# Shaping a minibinder against a MazF family protein

The target, a protein of a MazF family toxin-antitoxin system from Enterococcaceae, poses a problem of mixed chemistry. Its strands expose aliphatic and aromatic side chains beside a polar, glycine-rich loop. A binder has to cover the greasy surface while compensating any polar groups that it cuts off from water.

Target sequence: MNSHDVFLIYIPFNDGSGGETRPAIAIRVRSRGSFLILPITSKYENKSKAIKKRYYEIKDLDSAGLNKKSWVDTGNRFELKSNFNPYRVIGHFSEEDIIGLSKMI

Starting minibinder, 93 residues: MSKEDKKLAKKIIEMAKNAKTKEELEKVAELFKEFAKKNNIPYIDPDSFLDEVSKNMGGLSPEKRKKLKKKIILSQIFQSGMFKDYNLKDYLQ

A model of the two together, with the target as the first chain:
């Protein structure tokens, strides 16, 4: 898995009732030998202003392997160690989105 | 993938589907971890993943944790692409 790869992963809901498989971005944390995982969502309009403030709008959807307007949820992050190459990688962030996202994390 | 590995993959899916105890789930997770390592399939440790995501939850009962762990294991198995004859929807609901 390369830093800023977009891949599919099962994400539990915050209430623990279940979850769903959705895209996420992996950002390498070299100092800890880990990846910071941030979920990606296309559900923006029904969120509170406070939640929307933490969402980064992805500018280059084609590079990311996404087919509809999507945001990174920077408020729902978790960190995982991984000894193997990435899960099903569907895309990679453009340099514009790497820089833009870095300002919010 | 060998005939033996395909047979083991089917066994792992059946064990995961039927796992009801913590011990059974851990056995399935260990088998899948070794299978993933042998077959160069990405693996995320389910307990490490649950520890991280639970930081954003208001609490996670042992029963809910067990159910989520099973779903995480199954979702990783299906993301491997080697079980294309199985519908993930049938195992996650």
């Amino acid at each position: 898995m390369n830093s800023h790869d977009v891949f599919l992963i099962y994400i539990p809901f915050n209430d623990g009732s279940g979850g769903e498989t959705r895209p996420a971005i992996a950002i390498r944390v070299r100092s800890r030998g880990s990846f910071l995982i941030l979920p990606i969502t296309s559900k923006y309009e029904n969120k509170s202003k406070a939640i929307k403030k933490r969402y980064y709008e992805i500018k280059d959807l084609d590079s990311a392997g996404l087919n509809k307007k999507s945001w990174v949820d920077t408020g729902n992050r978790f960190e995982l160690k991984s000894n193997f190459n990435p899960y099903r990688v569907i895309g990679h962030f453009s340099e514009e989105d790497i820089i833009g996202l870095s300002k919010m994390i | 993938m060998s005939k033996e590995d395909k047979k083991l993959a089917k066994k792992i899916i059946e064990m995961a589907k039927n796992a009801k105890t913590k011990e059974e789930l851990e056995k399935v997770a260990e088998l899948f971890k070794e299978f993933a390592k042998k077959n160069n399939i990405p693996y995320i440790d389910p307990d490490s993943f649950l520890d991280e995501v639970s930081k954003n939850m208001g609490g996670l009962s042992p029963e809910k944790r067990k159910k989520l762990k099973k779903k995480i294991i199954l979702s990783q198995i299906f993301q491997s692409g080697m079980f294309k004859d199985y519908n993930l929807k049938d195992y996650l609901q």

In the starting model, the binder's third helix lies against target I9, Y10, P12, F78 and L80. Its fourth helix runs past target L8 and Y10 and along the loop around target G16, while binder P42 meets target N85, P86 and Y87. All structures and binding outcomes here are computational estimates, and none has been measured.

Substitutions always refer to the binder. Each mutant is made from the current lead and compared with it, beginning with the starting design.

## The loops at the rim

The first substitution, L88Y, replaces a leucine in the binder's tail that has no consistent contact with the target. Predicted binding is essentially unchanged, and the substitution is not kept. The tyrosine finds no regular partner either.

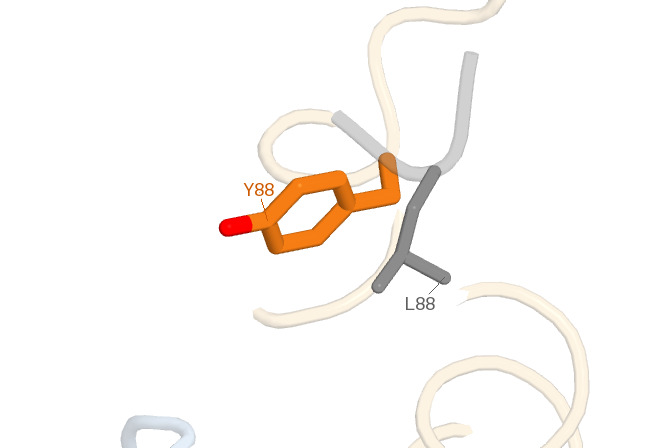
L88Y is shown with the old side chain gray and the new one orange; target residues, blue in these close-ups, are too distant to appear here. These views use one predicted model apiece and draw its polar contacts as dashes; only those that persist from model to model count as bonds in the text.

Y43F removes the hydroxyl from a loop residue that grazes target S82 and F84. This mutant comes out level with the current lead in the prediction and is set aside. Its placement on the target is uncertain, so the new ring's contacts cannot be assigned.

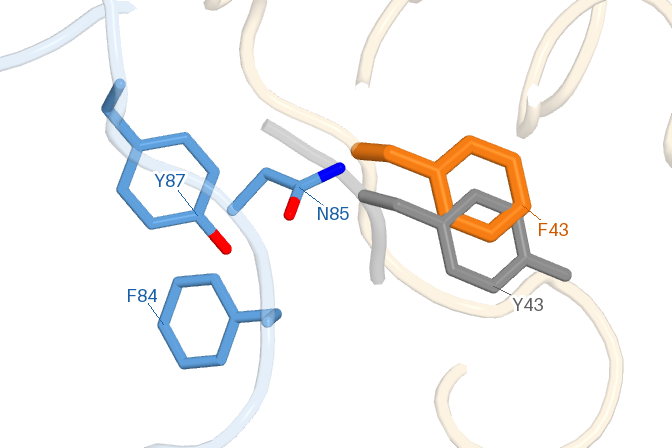
Y43F is shown with target F84, N85 and Y87.

## The helices over the strands

Y43Q/V53Y/S75A alters that same loop residue, a valine resting on target P12 and F78, and a serine lying against target Y10. Together the substitutions are predicted to impair binding. No reliable pose emerges, and the loss cannot be traced to any one of them.

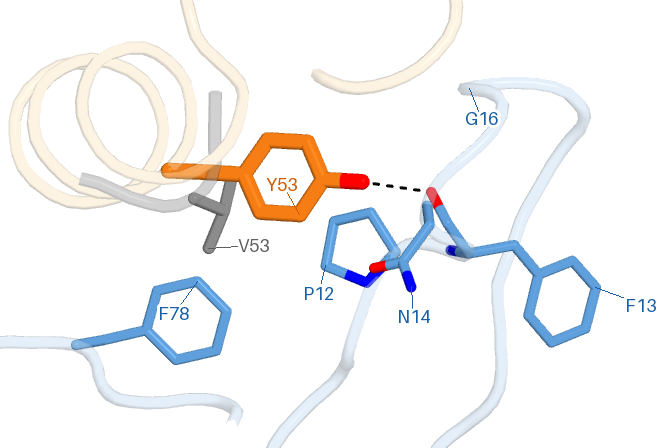
V53Y is shown with target P12, F13, N14, G16 and F78.

S75Y puts a large aromatic side chain in place of the small serine beside target Y10. It comes out behind in the prediction. Crowding is a plausible cause, but the modelled complex is too uncertain to show it.

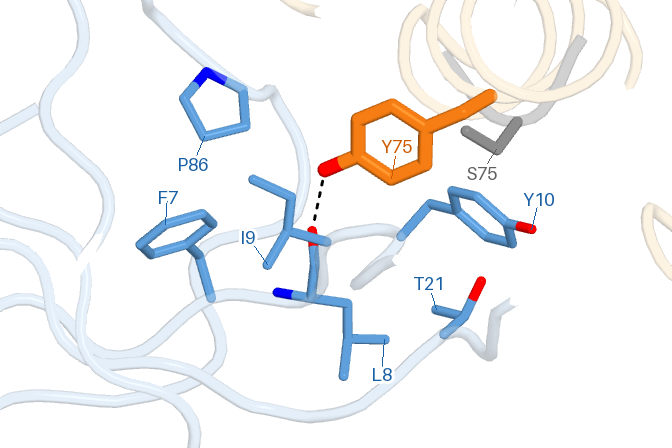
S75Y is shown among target residues including L8, I9, Y10 and T21.

Binder E52, on the third helix, touches target F78 and E79 and hydrogen-bonds to the latter's backbone. The substitution E52Y is predicted to impair binding. Again there is no dependable pose, so loss of the glutamate's polar interaction is only a possible explanation.

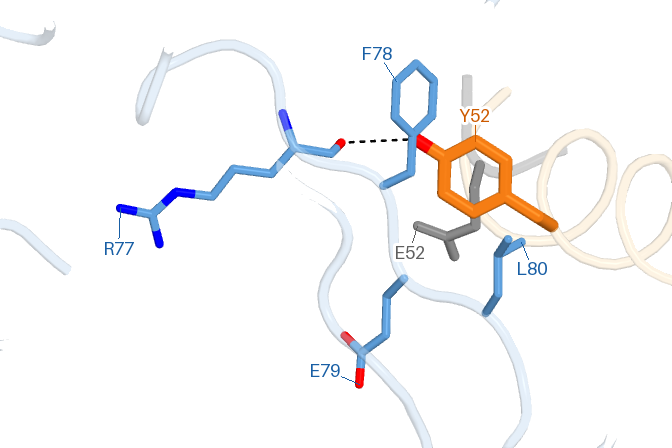
E52Y is shown with target R77, F78, E79 and L80.

## Around target Y10 and P12

L68N exchanges a leucine on the fourth helix, lying against target P12, G16 and G18, for a small amide. The mutant comes out ahead in the prediction and becomes the current lead. The asparagine still touches target P12 and hydrogen-bonds to target Y10 and the backbone of G16. Glycine leaves its backbone accessible, which probably suits an amide better than a hydrocarbon.

The binder also shifts. Its N56 and K67 gain hydrogen bonds to the backbones of target R77 and S17, respectively, while its Q79 loses the bond to target L8. Some of the benefit may therefore come from repositioning.

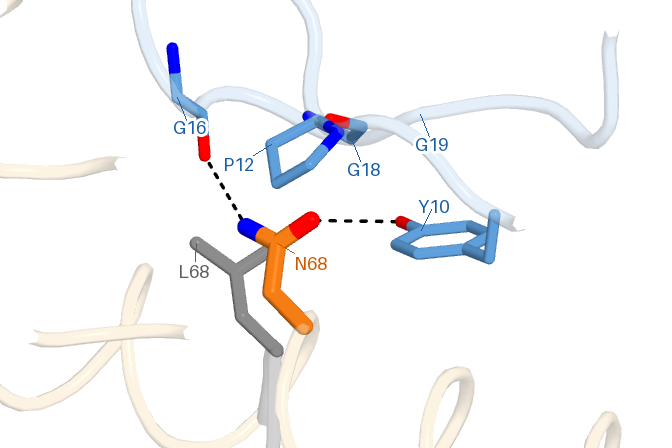
L68N is shown with target Y10, P12, G16, G18 and G19.

F49Y adds a hydroxyl to a ring on the third helix that now sits against target I9 and L80. It is predicted to improve binding greatly and is carried forward with L68N. The tyrosine retains those contacts, reaches target F78 and hydrogen-bonds to the backbone of target Y10. The likely advantage is that a single side chain both covers hydrophobic surface and satisfies a polar group on the strand.

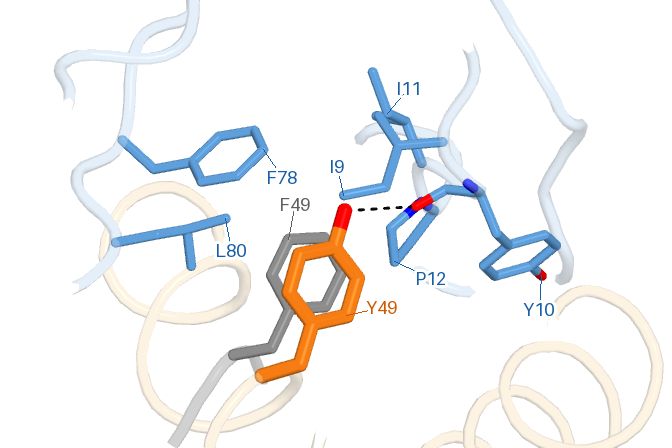
F49Y is shown with target I9 through P12, F78 and L80.

V53K introduces a long, charged side chain where valine meets target P12 and F78. The mutant falls far behind in the prediction. Lysine touches the same residues, but binder M57 loses contact with target P12, and binder K67 no longer rests against target S17. Placing a charge on this nonpolar patch probably carries a desolvation cost, even though the neighbours are unchanged.

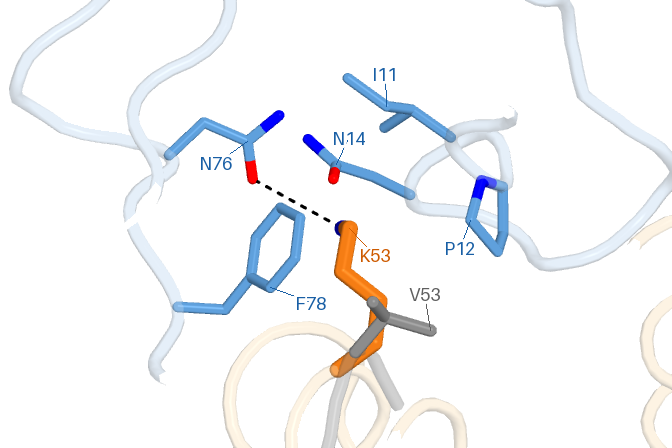
V53K is shown with target I11, P12, N14, N76 and F78.

## The flank near target L8 and Y87

F32S/K84V/L88F changes a phenylalanine on the second helix that only brushes target Y87, along with two loop residues lacking regular target contacts. The combination is predicted to impair binding. Binder F88 now reaches target L8 and binder L92 meets target T21, while the new serine and valine have no lasting partners. Removing the helix's phenylalanine could weaken the binder's own core, although this mutant does not isolate that effect.

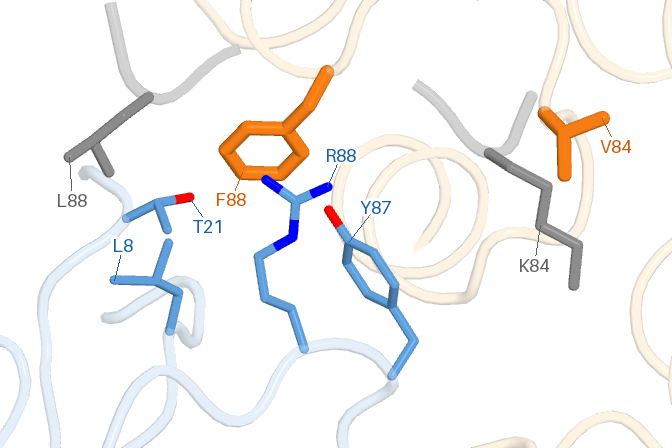
L88F/K84V is shown with target L8, T21, Y87 and R88, with the old binder superimposed on the new pose.

Q76A trims a glutamine that lies against target Y87 and hydrogen-bonds to it. The prediction shows no appreciable change, so the current lead stays. Alanine still touches that ring, and new hydrogen bonds link the backbone of binder I44 to target Y87 and binder S75 to target T21. These may offset the lost bond.

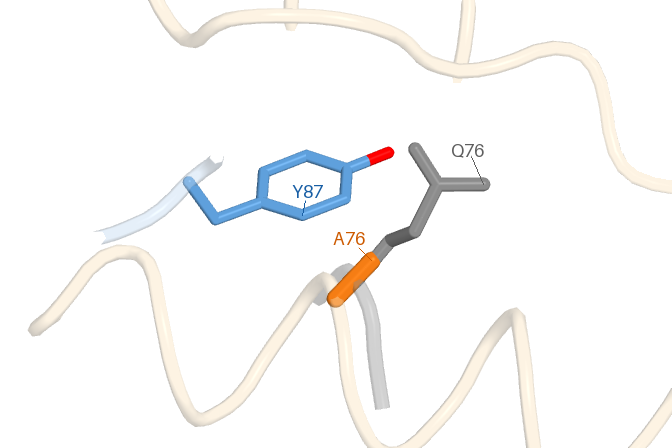
Q76A is shown beside target Y87.

## The glycine-rich loop

N68L restores leucine where asparagine contacts target P12 and hydrogen-bonds to target Y10 and G16. The reversion comes out behind in the prediction. Leucine covers target P12, G16 and G18 without those bonds, and binder K67 loses its hold on target S17. Both directions of this exchange thus support the inference that the loop favors a hydrogen-bonding partner here.

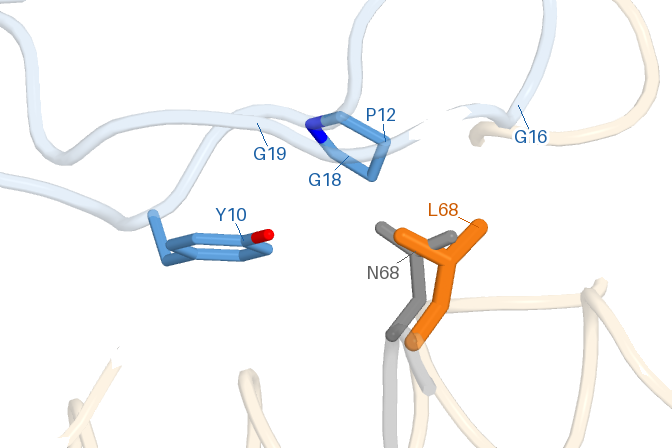
N68L is shown with target Y10, P12, G16, G18 and G19.

K64E reverses the charge of a lysine that touches target G16 and hydrogen-bonds to the backbone of target D15. It is predicted to impair binding. Glutamate stays against target G16, but the lysine's bond disappears, as does the bond from binder N68 to target G16. Glutamate cannot donate to a backbone carbonyl and may also be repelled by the target aspartate.

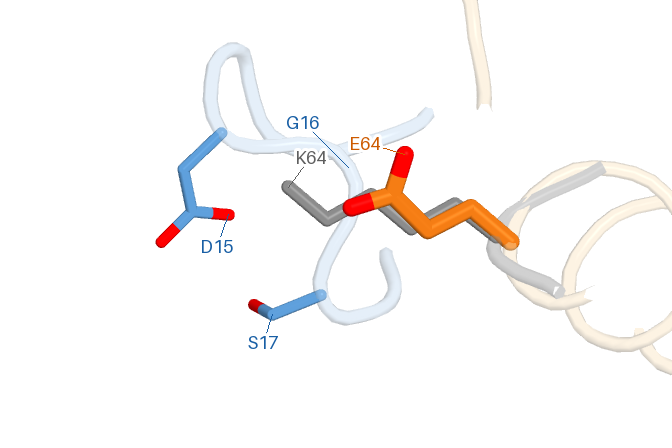
K64E is shown with target D15, G16 and S17.

## The binder's tail

L92A shortens a leucine that makes only glancing contact with target N67 and K68. Predicted binding holds steady, and the substitution is not adopted. Alanine has no persistent target contact, suggesting that there is little to lose here.

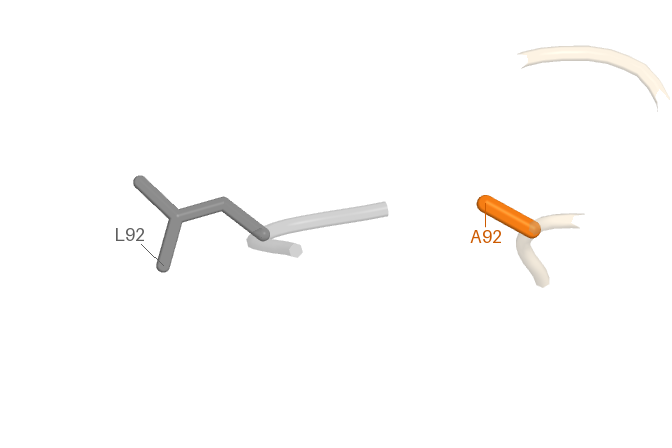
L92A is shown with the old binder superimposed on the new pose and no target residue near enough to draw.

Y91V replaces the neighbouring tyrosine, which rests on target L8 and T21. The mutant comes out about even in the prediction, leaving the current lead in place. Valine does not maintain those contacts, so they appear to contribute little.

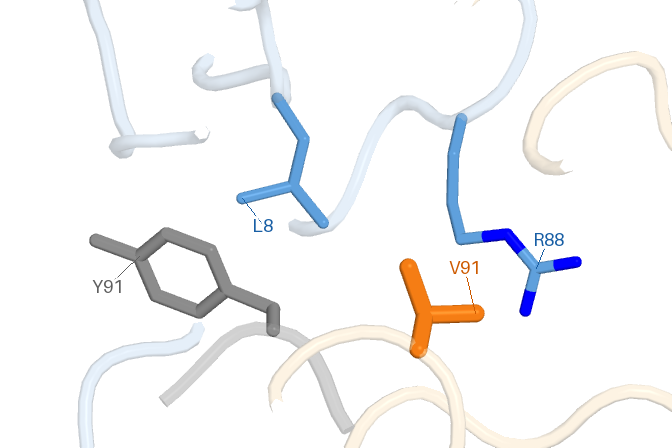
Y91V is shown with target L8 and R88, with the old binder superimposed on the new pose.

## The hydrophobic surface around target I9

Y49L puts an aliphatic side chain where tyrosine contacts target I9, F78 and L80 and bonds to the backbone of target Y10. This is predicted to impair binding severely. Leucine keeps target I9 and F78 but loses target L80 and the hydrogen bond, and gains elsewhere do not compensate. Since tyrosine outperforms phenylalanine too, its reach and hydroxyl probably matter beyond simple hydrophobicity.

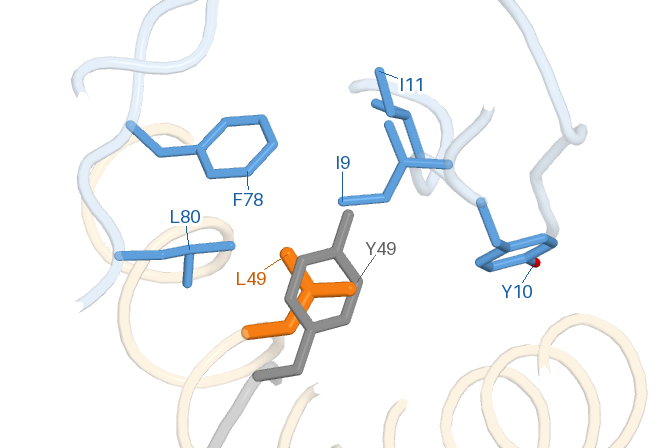
Y49L is shown with target I9, Y10, I11, F78 and L80.

I44M/Q79T/L88Y changes a loop isoleucine touching target F84, a glutamine skimming target L8, I9, T21 and Y87, and the unengaged leucine in the tail. The mutant comes out far ahead in the prediction, and all three substitutions enter the current lead. Methionine spans target F84 and P86, threonine meets target L8, and tyrosine covers target L8 and I90. Binder Y49 also trades target F78 and L80 for contacts with target Y10, F84 and P86.

Better coverage of this hydrophobic surface is a reasonable explanation, but no single substitution can take the credit. L88Y alone is neutral in the starting design, so any contribution from it presumably depends on the other changes.

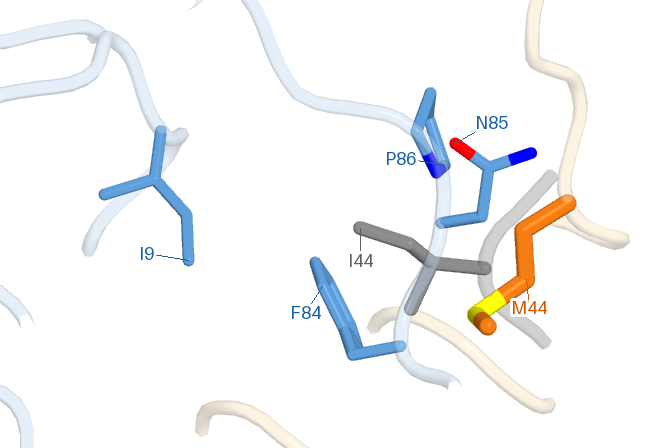
I44M is shown with target I9, F84, N85 and P86.

## Along and behind the contact face

K71Q replaces a lysine that lies along target Y10 and hydrogen-bonds to the backbone of target G19. In the prediction, it comes out behind. Glutamine keeps the ring contact but loses the bond, perhaps because it is shorter. Binder Y49 also returns toward target F78 and L80, and binder M44 leaves target P86.

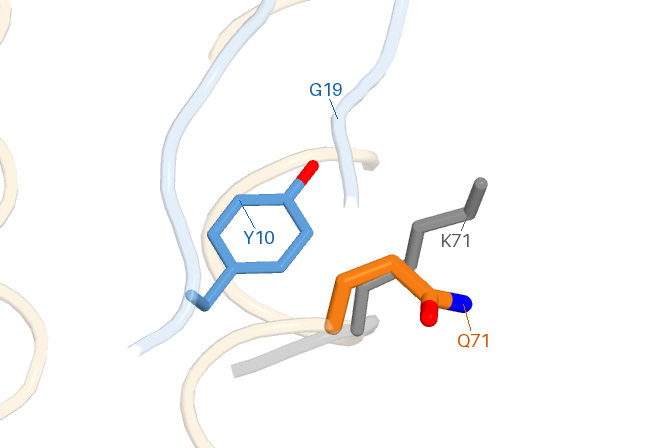
K71Q is shown with target Y10 and G19.

A36I enlarges an alanine on the second helix that has no sustained contact with the target. It is predicted to impair binding sharply. Isoleucine does not engage the target either, yet the pose shifts: binder P42 and M44 lose target P86, and binder Y49 loses target F84. The branched side chain may disturb packing within the binder, an indirect effect that interface contacts cannot establish.

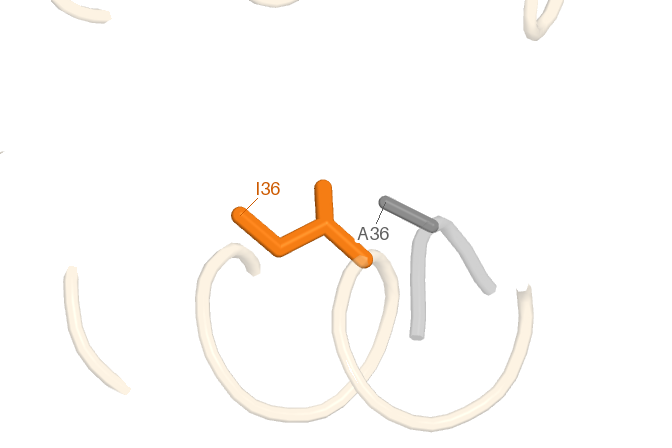
A36I is shown with no target residue close enough to draw.

G81Y adds a ring at a loop glycine that lightly touches target R88. Predicted binding is much the same, and the substitution is not kept. The tyrosine settles against that arginine, but binder P42 loses target P86 and binder Y49 loses target I9, possibly cancelling the gain.

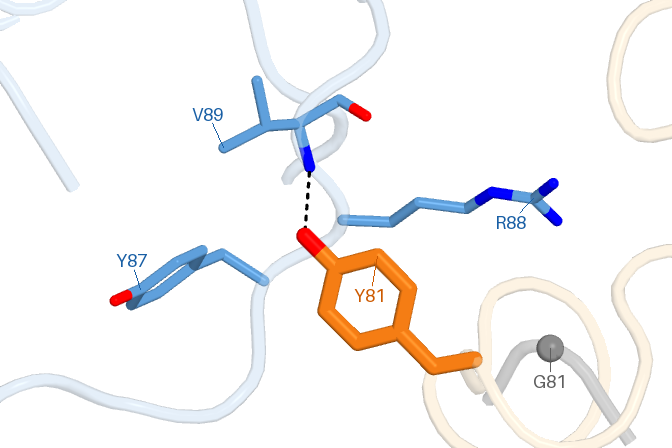
G81Y is shown with target Y87, R88 and V89.

## The whole interface

The best design overall carries I44M/F49Y/L68N/Q79T/L88Y. It comes out far ahead of the starting design in the prediction, and its interface is modelled with confidence.

Final sequence: MSKEDKKLAKKIIEMAKNAKTKEELEKVAELFKEFAKKNNIPYMDPDSYLDEVSKNMGGLSPEKRKKNKKKIILSQIFTSGMFKDYNYKDYLQ

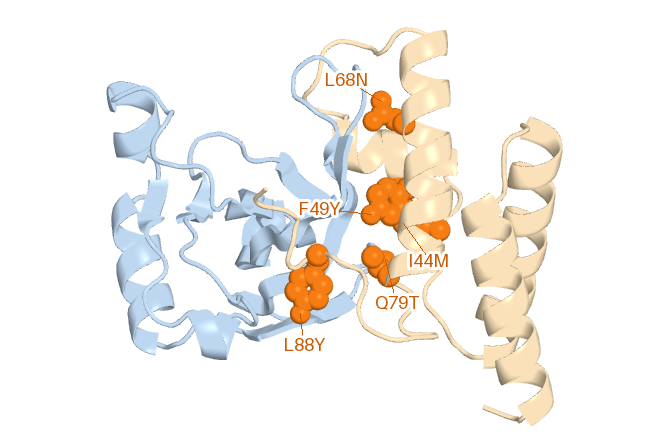
The final complex is shown with the target pale blue, the binder pale orange and the side chains that differ from the start as orange spheres.

The predictions favor a binder that combines hydrophobic coverage with hydrogen bonds to the target's backbone. At binder position 49 they prefer tyrosine, which covers target I9 while bonding to target Y10. Along the glycine-rich loop they favor hydrogen-bond donors on the binder: asparagine over leucine at 68, lysine over glutamate at 64, and lysine over glutamine at 71. Binder M44, T79 and Y88 are favored as a set, covering target F84, P86, L8 and I90.

The predictions also favor keeping the binder's valine at 53 and alanine at 36, and avoiding a positive charge at the former or added bulk at the latter. Tyrosine is disfavored in place of binder E52 or S75, although the structural reasons are uncertain. The single substitutions tried at binder positions 43, 76, 81, 91 and 92 make little predicted difference, so these look like the more forgiving places to vary.